Substitutions in a minibinder against a Rhizobium oxidoreductase

The target is an NAD(P)-dependent oxidoreductase of the short-chain dehydrogenase/reductase family from Rhizobium, possibly a single domain of it. The site is a beta strand flanked on both sides by helices. All structures and binding outcomes here come from prediction, and none has been measured.

Target sequence: MSRLSNMVTAVTDGGRGIGREIALQQAREGAKVAVLARTATEIEETVSLIEEEGGEAIAVSADLIGLAAVESAFTRVASELGPIDILINNHGSFQGFGPAWDCDPLVWWRDVEINLRGTFNTCRTAAPMMLAHGRAGS

Starting binder, 68 residues: MRRKLMISIEPERNEKGNKILRAQFYVVKGDGLIFIDELVAEIKDEEDLDEFLREFAEIIEKFIREDR

Modelled complex:
Amino acid sequence: MSRLSNMVTAVTDGGRGIGREIALQQAREGAKVAVLARTATEIEETVSLIEEEGGEAIAVSADLIGLAAVESAFTRVASELGPIDILINNHGSFQGFGPAWDCDPLVWWRDVEINLRGTFNTCRTAAPMMLAHGRAGS
Amino acid sequence: MRRKLMISIEPERNEKGNKILRAQFYVVKGDGLIFIDELVAEIKDEEDLDEFLREFAEIIEKFIREDR
């Protein structure tokens, strides 16, 4: 039974790890999936895995720290798959080694910036589009 | 009208070093996000992950289709 048939799901950081697993499951449930991340080869691999199982997906390479890049990415998702119904902001695990007091501060701050700024950019960009879809009839 | 969802997923580790996945589910409404549910699971092996993903999908279905 396809729980999400005809839905459009966007998954951030979906090129590996839990993000990839979520993208695969969303597609198995019948959703069209947009996989967003900076590293094109990883998200293209996720799309290939989805397509091998008969699902529909696109890979959208974007640096989520950049608001303009995020806006362009979400415009492309809406154009190619349709209005987004589900946005999954997948926060990457910290890439620093060990607790914050033991890790390289520059790596730690980069991880924080990606997770917080990226989430702000995706939520800010997607929310108006998601609300318009829920209200607009034409 | 179909509900729209925003979901955040945050990996954590407990004191034993096991992975914790925390998913927080929000409905997009009017001028804000409304928190509706949370799923927290300890992931020790692939079976735990499979169960988390199944429950994750069930929560999405419950709320994406409840607009009546």
């Amino acid at each position: 039974m396809s729980r999400l048939s005809n839905m459009v799901t966007a998954v951030t950081d979906g090129g590996r790890g839990i993000g990839r697993e979520i993208a695969l499951q969303q597609a198995r449930e019948g959703a069209k999936v947009a996989v967003l991340a900076r590293t094109a080869t990883e998200i293209e691999e996720t799309v290939s895995l989805i397509e091998e199982e008969g699902g529909e997906a696109i890979a959208v390479s974007a640096d989520l720290i950049g608001l303009a890049a995020v806006e362009s990415a979400f415009t492309r998702v809406a154009s190619e798959l349709g209005p987004i119904d589900i946005l999954i902001n997948n926060h990457g695990s910290f890439q620093g080694f060990g607790p914050a007091w033991d890790c390289d501060p520059l790596v730690w701050w980069r991880d924080v910036e990606i997770n917080l700024r990226g989430t702000f950019n995706t939520c800010r960009t997607a929310a108006p589009m998601m609300l318009a879809h829920g209200r607009a009839g034409s | 009208m179909r509900r729209k969802l925003m979901i955040s997923i945050e990996p954590e580790r407990n004191e034993k070093g096991n992975k914790i996945l925390r998913a927080q589910f929000y409905v997009v409404k009017g001028d804000g996000l409304i928190f509706i549910d949370e799923l927290v699971a300890e992931i020790k092996d692939e079976e735990d992950l499979d169960e988390f993903l199944r429950e994750f999908a069930e929560i999405i279905e419950k709320f994406i289709r409840e607009d009546r």

The binder's first strand pairs with the target's, with Leu5, Ile7 and Ile9 making backbone hydrogen bonds along target Asp85 to His91. On one side, binder Met6 and Val28 meet the helix carrying target Met130. On the other, the binder's helix lies over target Ile22, Ile86 and Ile88 and reaches target Arg3. Below, residues belong to the binder unless marked as the target's, and the parent is the best design so far.

The first mutant has serine in place of Met1, which rests on target Gly134, and isoleucine in place of Met6, which contacts target Leu87, Cys123, Ala126, Ala127 and Met130. Upon these substitutions, the complex is predicted to form more readily, and this becomes the parent. Ile6 keeps target Leu87, Cys123 and Met130, while Ser1 only grazes the surface. Isoleucine's preference for strands may help, though the substitutions cannot be credited separately.

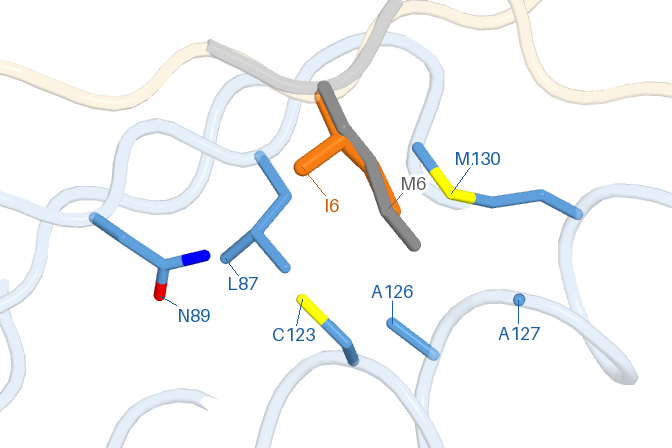
Isoleucine (orange) in place of Met6 (gray), with target residues including Leu87, Cys123 and Met130 in blue. Only one of the repeated predictions is pictured each time, with dashes for its possible hydrogen bonds; the description keeps to bonds found in a majority of the models.

Next come leucine in place of Ile9, isoleucine in place of Val28, histidine in place of Glu61 and valine in place of Ile64. The old side chains meet, respectively, target Ile22 and Ile88, Ala127 and Leu131, Arg3, and Met7. Predicted engagement likely remains steady, and the parent stays. Leu9 shifts to target Ile18 and Asn90, Ile28 adds target Met130, and Val64 adds target Ile86. His61 touches target Arg3 without the former salt bridge, which may be dispensable or offset by the new packing.

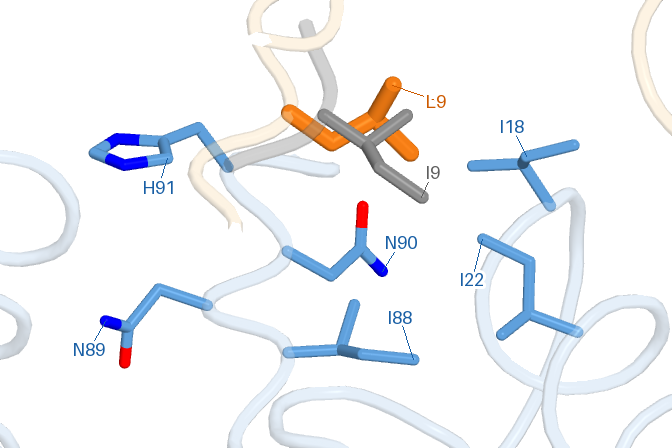
Leucine in place of Ile9, beside target Ile18, Ile22, Ile88 and Asn90.

Arginine goes in place of Ile7, which lies against target Ile88, and leucine in place of Glu61, the partner of target Arg3. Modelled affinity, set against the parent, comes out far behind. No reliable bound arrangement emerges, so there are no contacts to read. A long, charged side chain at hydrophobic position 7 is the likeliest cause.

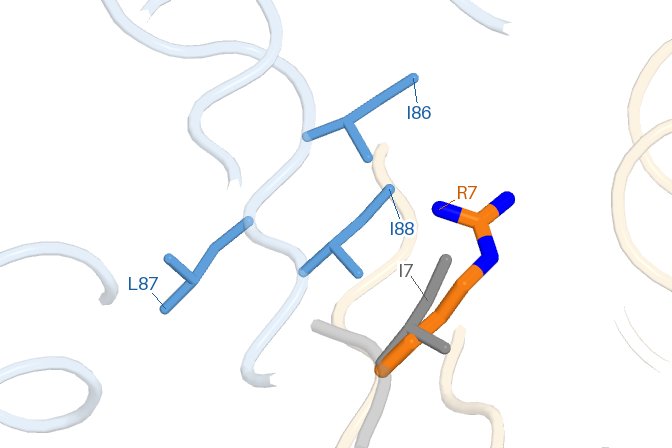
Arginine in place of Ile7, with target Ile86, Leu87 and Ile88.

Another mutant has asparagine in place of Lys4, methionine in place of Ile6, valine in place of Ile9 and phenylalanine in place of Ile60. Lys4 forms a salt bridge with target Asp85, and the isoleucines touch target Leu87, Ile22 and Leu4, respectively. For this combination, predicted binding worsens sharply. The salt bridge disappears, Val9 loses target Ile88 and the backbone bond to target His91, and Phe60 spreads onto target Gln26 and Ile86. Looser strand pairing or crowding by the ring could be responsible.

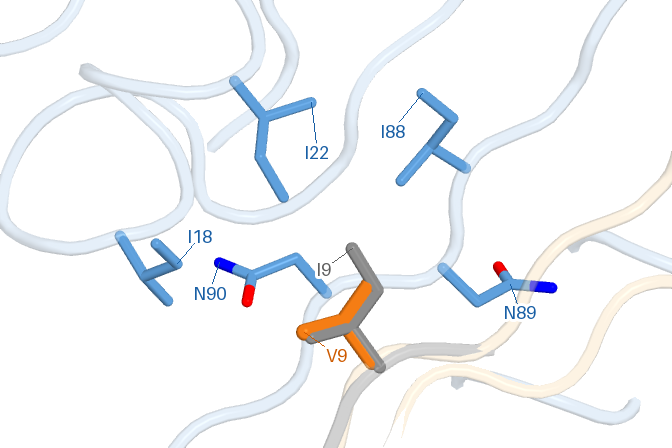
Valine in place of Ile9, near target Ile22, Ile88 and Asn89.

Aspartate in place of Ser8 accompanies phenylalanine in place of Val28, alanine in place of Gly30 and asparagine in place of Ile64. Val28 sits on target Ala127 and Leu131 and Ile64 on target Met7, while the others make marginal contact. With these changes, the modelled complex forms less readily. Asp8 gains a hydrogen bond to target Asn89, and Phe28 reaches target Met130. The ring's bulk, or polar Asn64 against target Met7, may outweigh those gains.

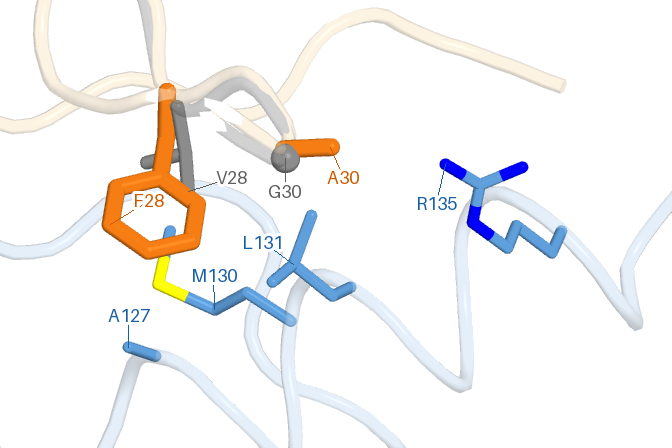
Phenylalanine in place of Val28 and alanine in place of Gly30, by target Ala127, Met130 and Leu131.

The next set is glutamate in place of Lys4, isoleucine in place of Leu5, serine in place of Leu53 and leucine in place of Ala57. Lys4 and the Leu5 backbone bond to target Asp85, Leu53 covers target Ile22, and Ala57 makes little contact. Computed engagement likely fades a great deal. Leu57 reaches target Arg3, Leu4 and Glu29, but Glu4 loses the salt bridge and Ser53 trades its packing for a backbone hydrogen bond to target Gln25. An acid near target Asp85 and lost hydrophobic cover are both plausible costs.

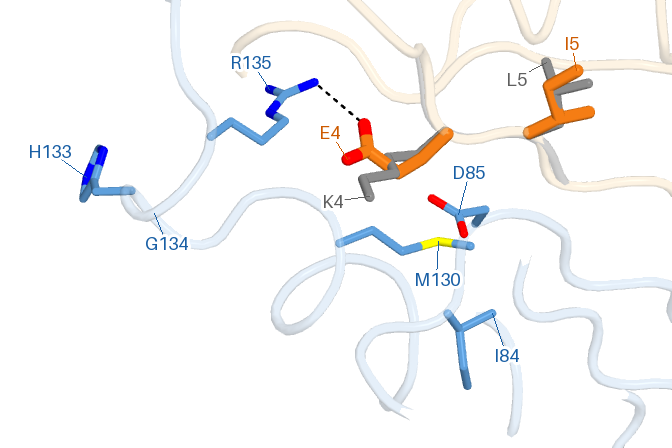
Glutamate in place of Lys4 and isoleucine in place of Leu5, near target Asp85 and Met130.

Lysine in place of Arg3 comes with alanine in place of Ser8, methionine in place of Glu10 and phenylalanine in place of Glu61. The first three skim the target, while Glu61 pairs with the target's own Arg3. Predicted affinity comes out about even, so the parent is kept. Phe61 lies against target Arg3, Met10 has no lasting contact, and Phe52 and Leu53 pick up target Ile18. Again the salt bridge at position 61 looks replaceable.

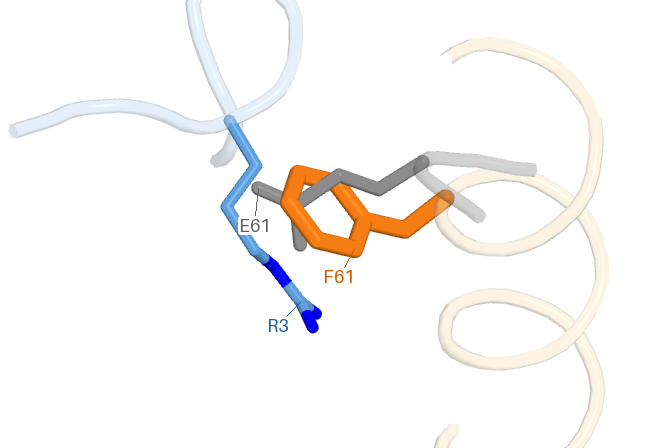
Phenylalanine in place of Glu61, beside target Arg3.

Glutamine is put in place of Ile7, the neighbor of target Ile88, and aspartate in place of Glu61, which faces target Arg3. The predicted consequence is much worse binding. Gln7 keeps its backbone bonds and packing, and Asp61 keeps the salt bridge, yet Ile9 loses target Ile88 and its bond to target His91. A polar amide at position 7 may unsettle the strand further along.

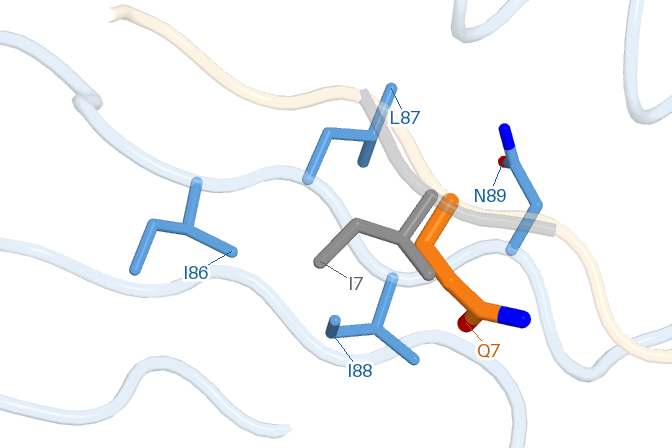
Glutamine in place of Ile7, along target Ile86 to Asn89.

Tyrosine in place of Lys4 joins threonine in place of Leu5, isoleucine in place of Leu21 and histidine in place of Lys29. Lys4 and Leu5 bond to target Asp85, Leu21 touches target Ile18, and Lys29 brushes target Leu131. Upon substitution, the complex is expected to form far less readily. Tyr4 still packs but has no salt bridge, Thr5 and Ile21 preserve the old contacts, and His29 makes no steady one. These modest shifts do not explain so large a drop.

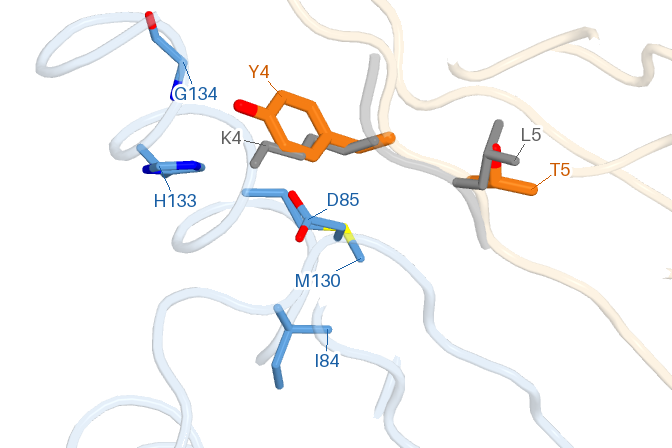
Tyrosine in place of Lys4 and threonine in place of Leu5, with target Asp85, Met130 and His133.

Histidine goes in place of Lys4, which contacts target Asp85, Met130 and His133, and glutamine in place of Glu10, at the edge of target His91. Modelled engagement likely stays level, and the parent is unchanged. His4 keeps the same neighbors without the salt bridge, and Gln10 settles onto target His91. Position 4 apparently can do without lysine's charge.

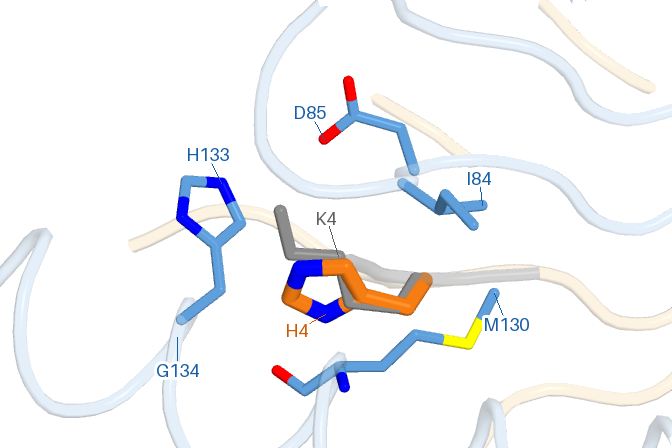
Histidine in place of Lys4, among target Asp85, Met130 and His133.

Glutamine is then put in place of both Arg3 and Glu58, which only graze target Asp85 and target Arg3, respectively. Computed affinity comes out about even with the parent, which is retained. The glutamines remain just as peripheral, suggesting that the old charges contribute little.

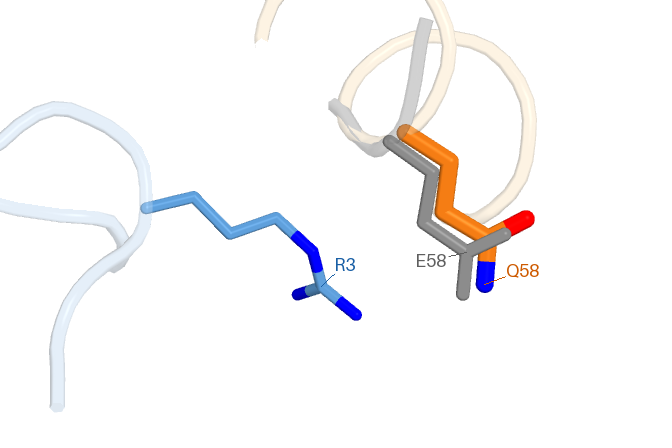
Glutamine in place of Glu58, near target Arg3.

A further mutant combines glutamine in place of Ile7, serine in place of Leu53, leucine in place of Ala57 and tryptophan in place of Glu61. Ile7, Leu53 and Glu61 contact target Ile88, Ile22 and Arg3, respectively, and Ala57 scarcely reaches the target. Here predicted binding worsens. Leu57 and Trp61 lean on target Arg3, but positions 7, 9 and 53 lose their hydrophobic packing, probably the main cost. The contacts do not show why the drop is smaller than in earlier mutants sharing these substitutions.

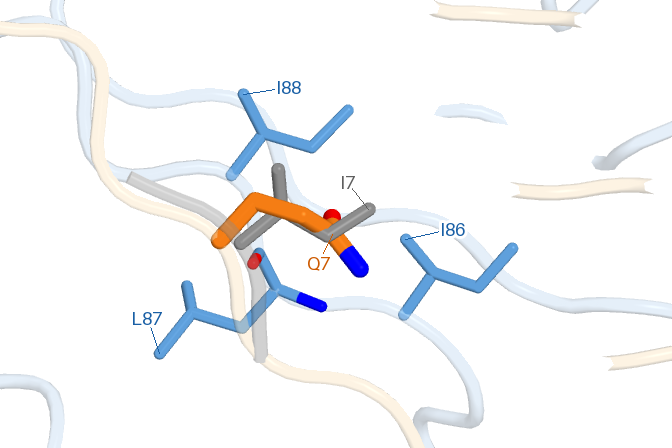
Glutamine in place of Ile7, with target Ile86, Leu87 and Ile88.

Phenylalanine goes in place of Leu5, whose backbone pairs with target Asp85 and Leu87, and serine in place of Ile60, which rests on target Leu4. With this pair, the computed complex forms much less readily. Phe5 keeps the pairing and adds target Ile86, while Ser60 nearly loses contact. The ring may fit poorly, or serine may leave a gap in the hydrophobic layer under the binder's helix.

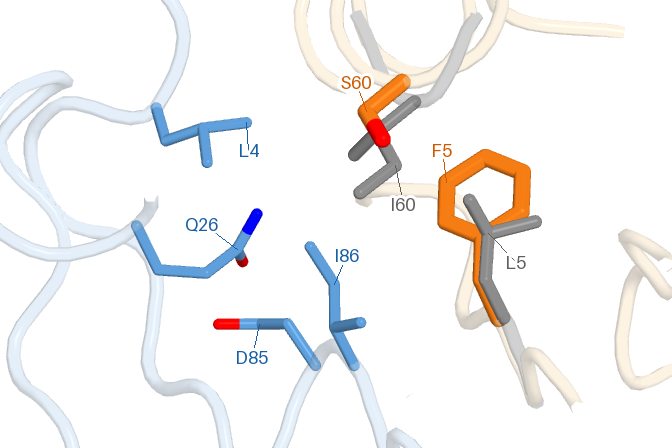
Phenylalanine in place of Leu5 and serine in place of Ile60, around target Leu4, Asp85 and Ile86.

Glutamine in place of Leu5 comes with histidine in place of Leu49, glutamate in place of Arg54 and aspartate in place of Glu58. Leu5 bonds to the target strand, and the three helix residues make only glancing contact. Predicted engagement likely remains steady, and the parent stands. Gln5 keeps the backbone bonds, His49 meets target Ile18 and Glu21, and Glu54 and Asp58 form salt bridges with target Arg3. Such bridges may be worth little in water, or be offset by Ile9 leaving target Ile22.

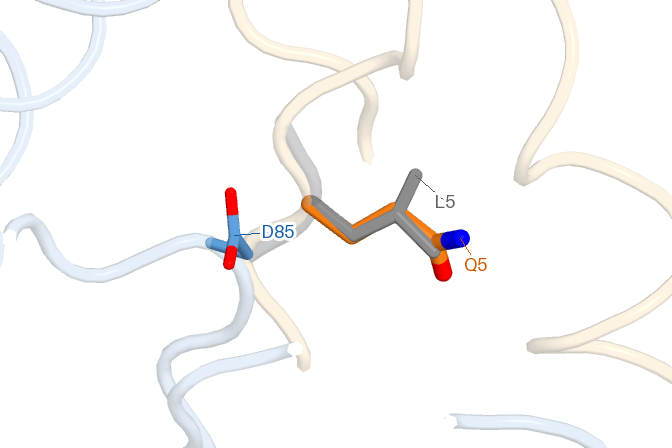
Glutamine in place of Leu5, beside target Asp85.

Next are proline in place of Lys4, isoleucine in place of Phe25, leucine in place of Phe56 and arginine in place of Glu58. Lys4 pairs with target Asp85, Phe25 has no stable target contact, Phe56 touches target Ile88, and Glu58 skims target Arg3. Predicted affinity comes out ahead, making this the new parent. Pro4 keeps only target Met130, Ile25 and Leu56 lie off the interface, and Arg58 presses against target Arg3 despite their like charges. Leu49 and Leu53 gain target Glu21. The contacts hardly account for the improvement; proline may stiffen the entry to the strand, or the binder's core may repack favorably.

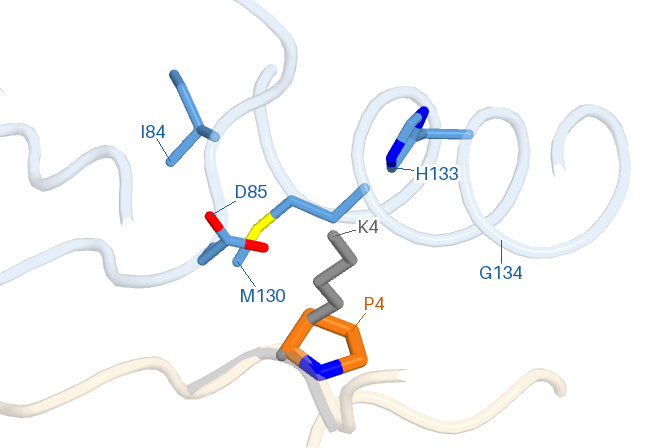
Proline in place of Lys4, near target Asp85 and Met130.

On this parent, lysine in place of Pro4 joins threonine in place of Ser8, valine in place of Ile9 and glutamate in place of Lys62. Pro4 touches target Met130 and Ile9 target Ile22 and Ile88, while the others contribute little or no contact. In the model, binding holds, and the substitutions are not carried forward. Lys4 restores the bridge to target Asp85. Val9 loses target Ile88 but now keeps the bond to target His91, so valine alone probably does not explain the earlier large drop.

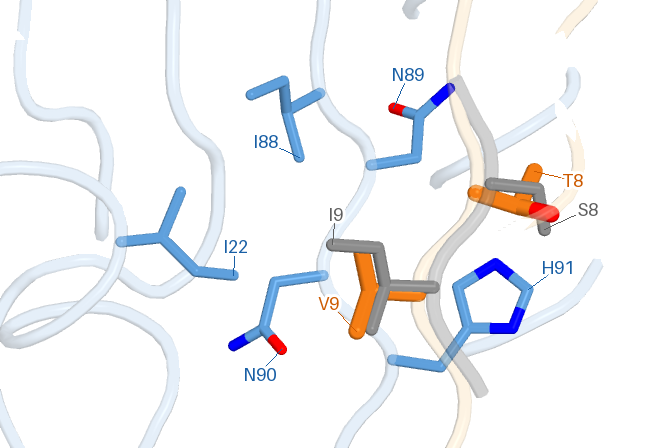
Valine in place of Ile9 and threonine in place of Ser8, by target Ile22, Ile88 and His91.

Phenylalanine goes in place of both Leu5 and Ile7, with asparagine in place of Leu49 and aspartate in place of Glu61. The first two pair with the target strand, Leu49 touches target Glu21, and Glu61 bridges to target Arg3. Upon these changes, the complex is predicted to form far less readily. Phe7 contacts target Ile86 and Ile88, but Ile9 loses its bond to target His91, Asn49 pulls back and Asp61 makes no salt bridge. The rings may be too bulky for the strands to pair fully.

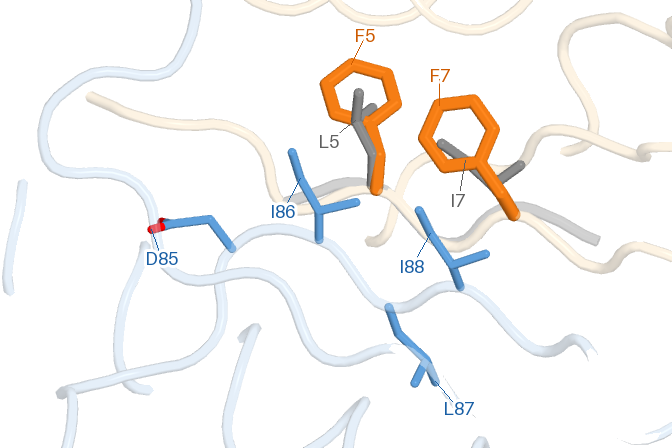
Phenylalanine in place of both Ile7 and Leu5, along target Asp85 to Ile88.

The best design by prediction has serine in place of Met1, proline in place of Lys4, isoleucine in place of Met6 and of Phe25, leucine in place of Phe56 and arginine in place of Glu58.

Final sequence: SRRPLIISIEPERNEKGNKILRAQIYVVKGDGLIFIDELVAEIKDEEDLDEFLRELARIIEKFIREDR

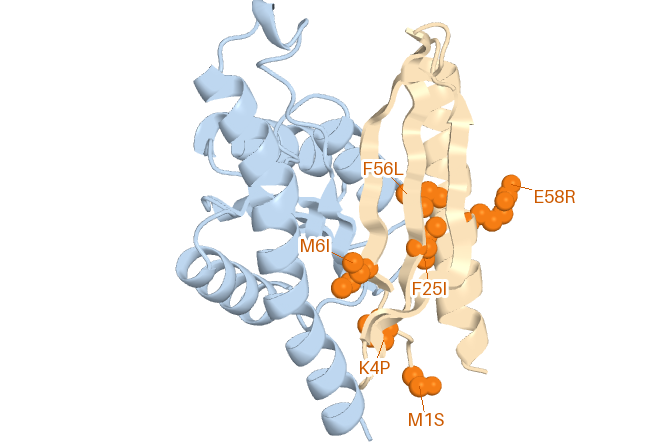
The final complex, with the target pale blue, the binder pale orange and side chains that differ from the start as orange spheres.

The predictions favor a binder that pairs positions 5, 7 and 9 with the target strand and sets medium-sized aliphatic side chains on both sides of it. Ile7 against target Ile88 has the strongest support, since every mutant with arginine, glutamine or phenylalanine there falls behind, though always alongside other substitutions. Position 9 accepts isoleucine, leucine or valine. Ile6 and Val28 cover the patch around target Met130, while Leu53, Ile60 and Ile64 cover target Ile22, Leu4, Ile86 and Met7. Position 4 works with proline, lysine or histidine.

The predictions disfavor mutants with polar residues at positions 53, 60 or 64, or phenylalanine at 5, 7, 28 or 60, although none of these is tested alone. Salt bridges to target Asp85 and Arg3 can be lost without a net penalty or added without a net gain, so the modelled interface favors keeping strand pairing and hydrophobic fit over adding charge pairs at the rim.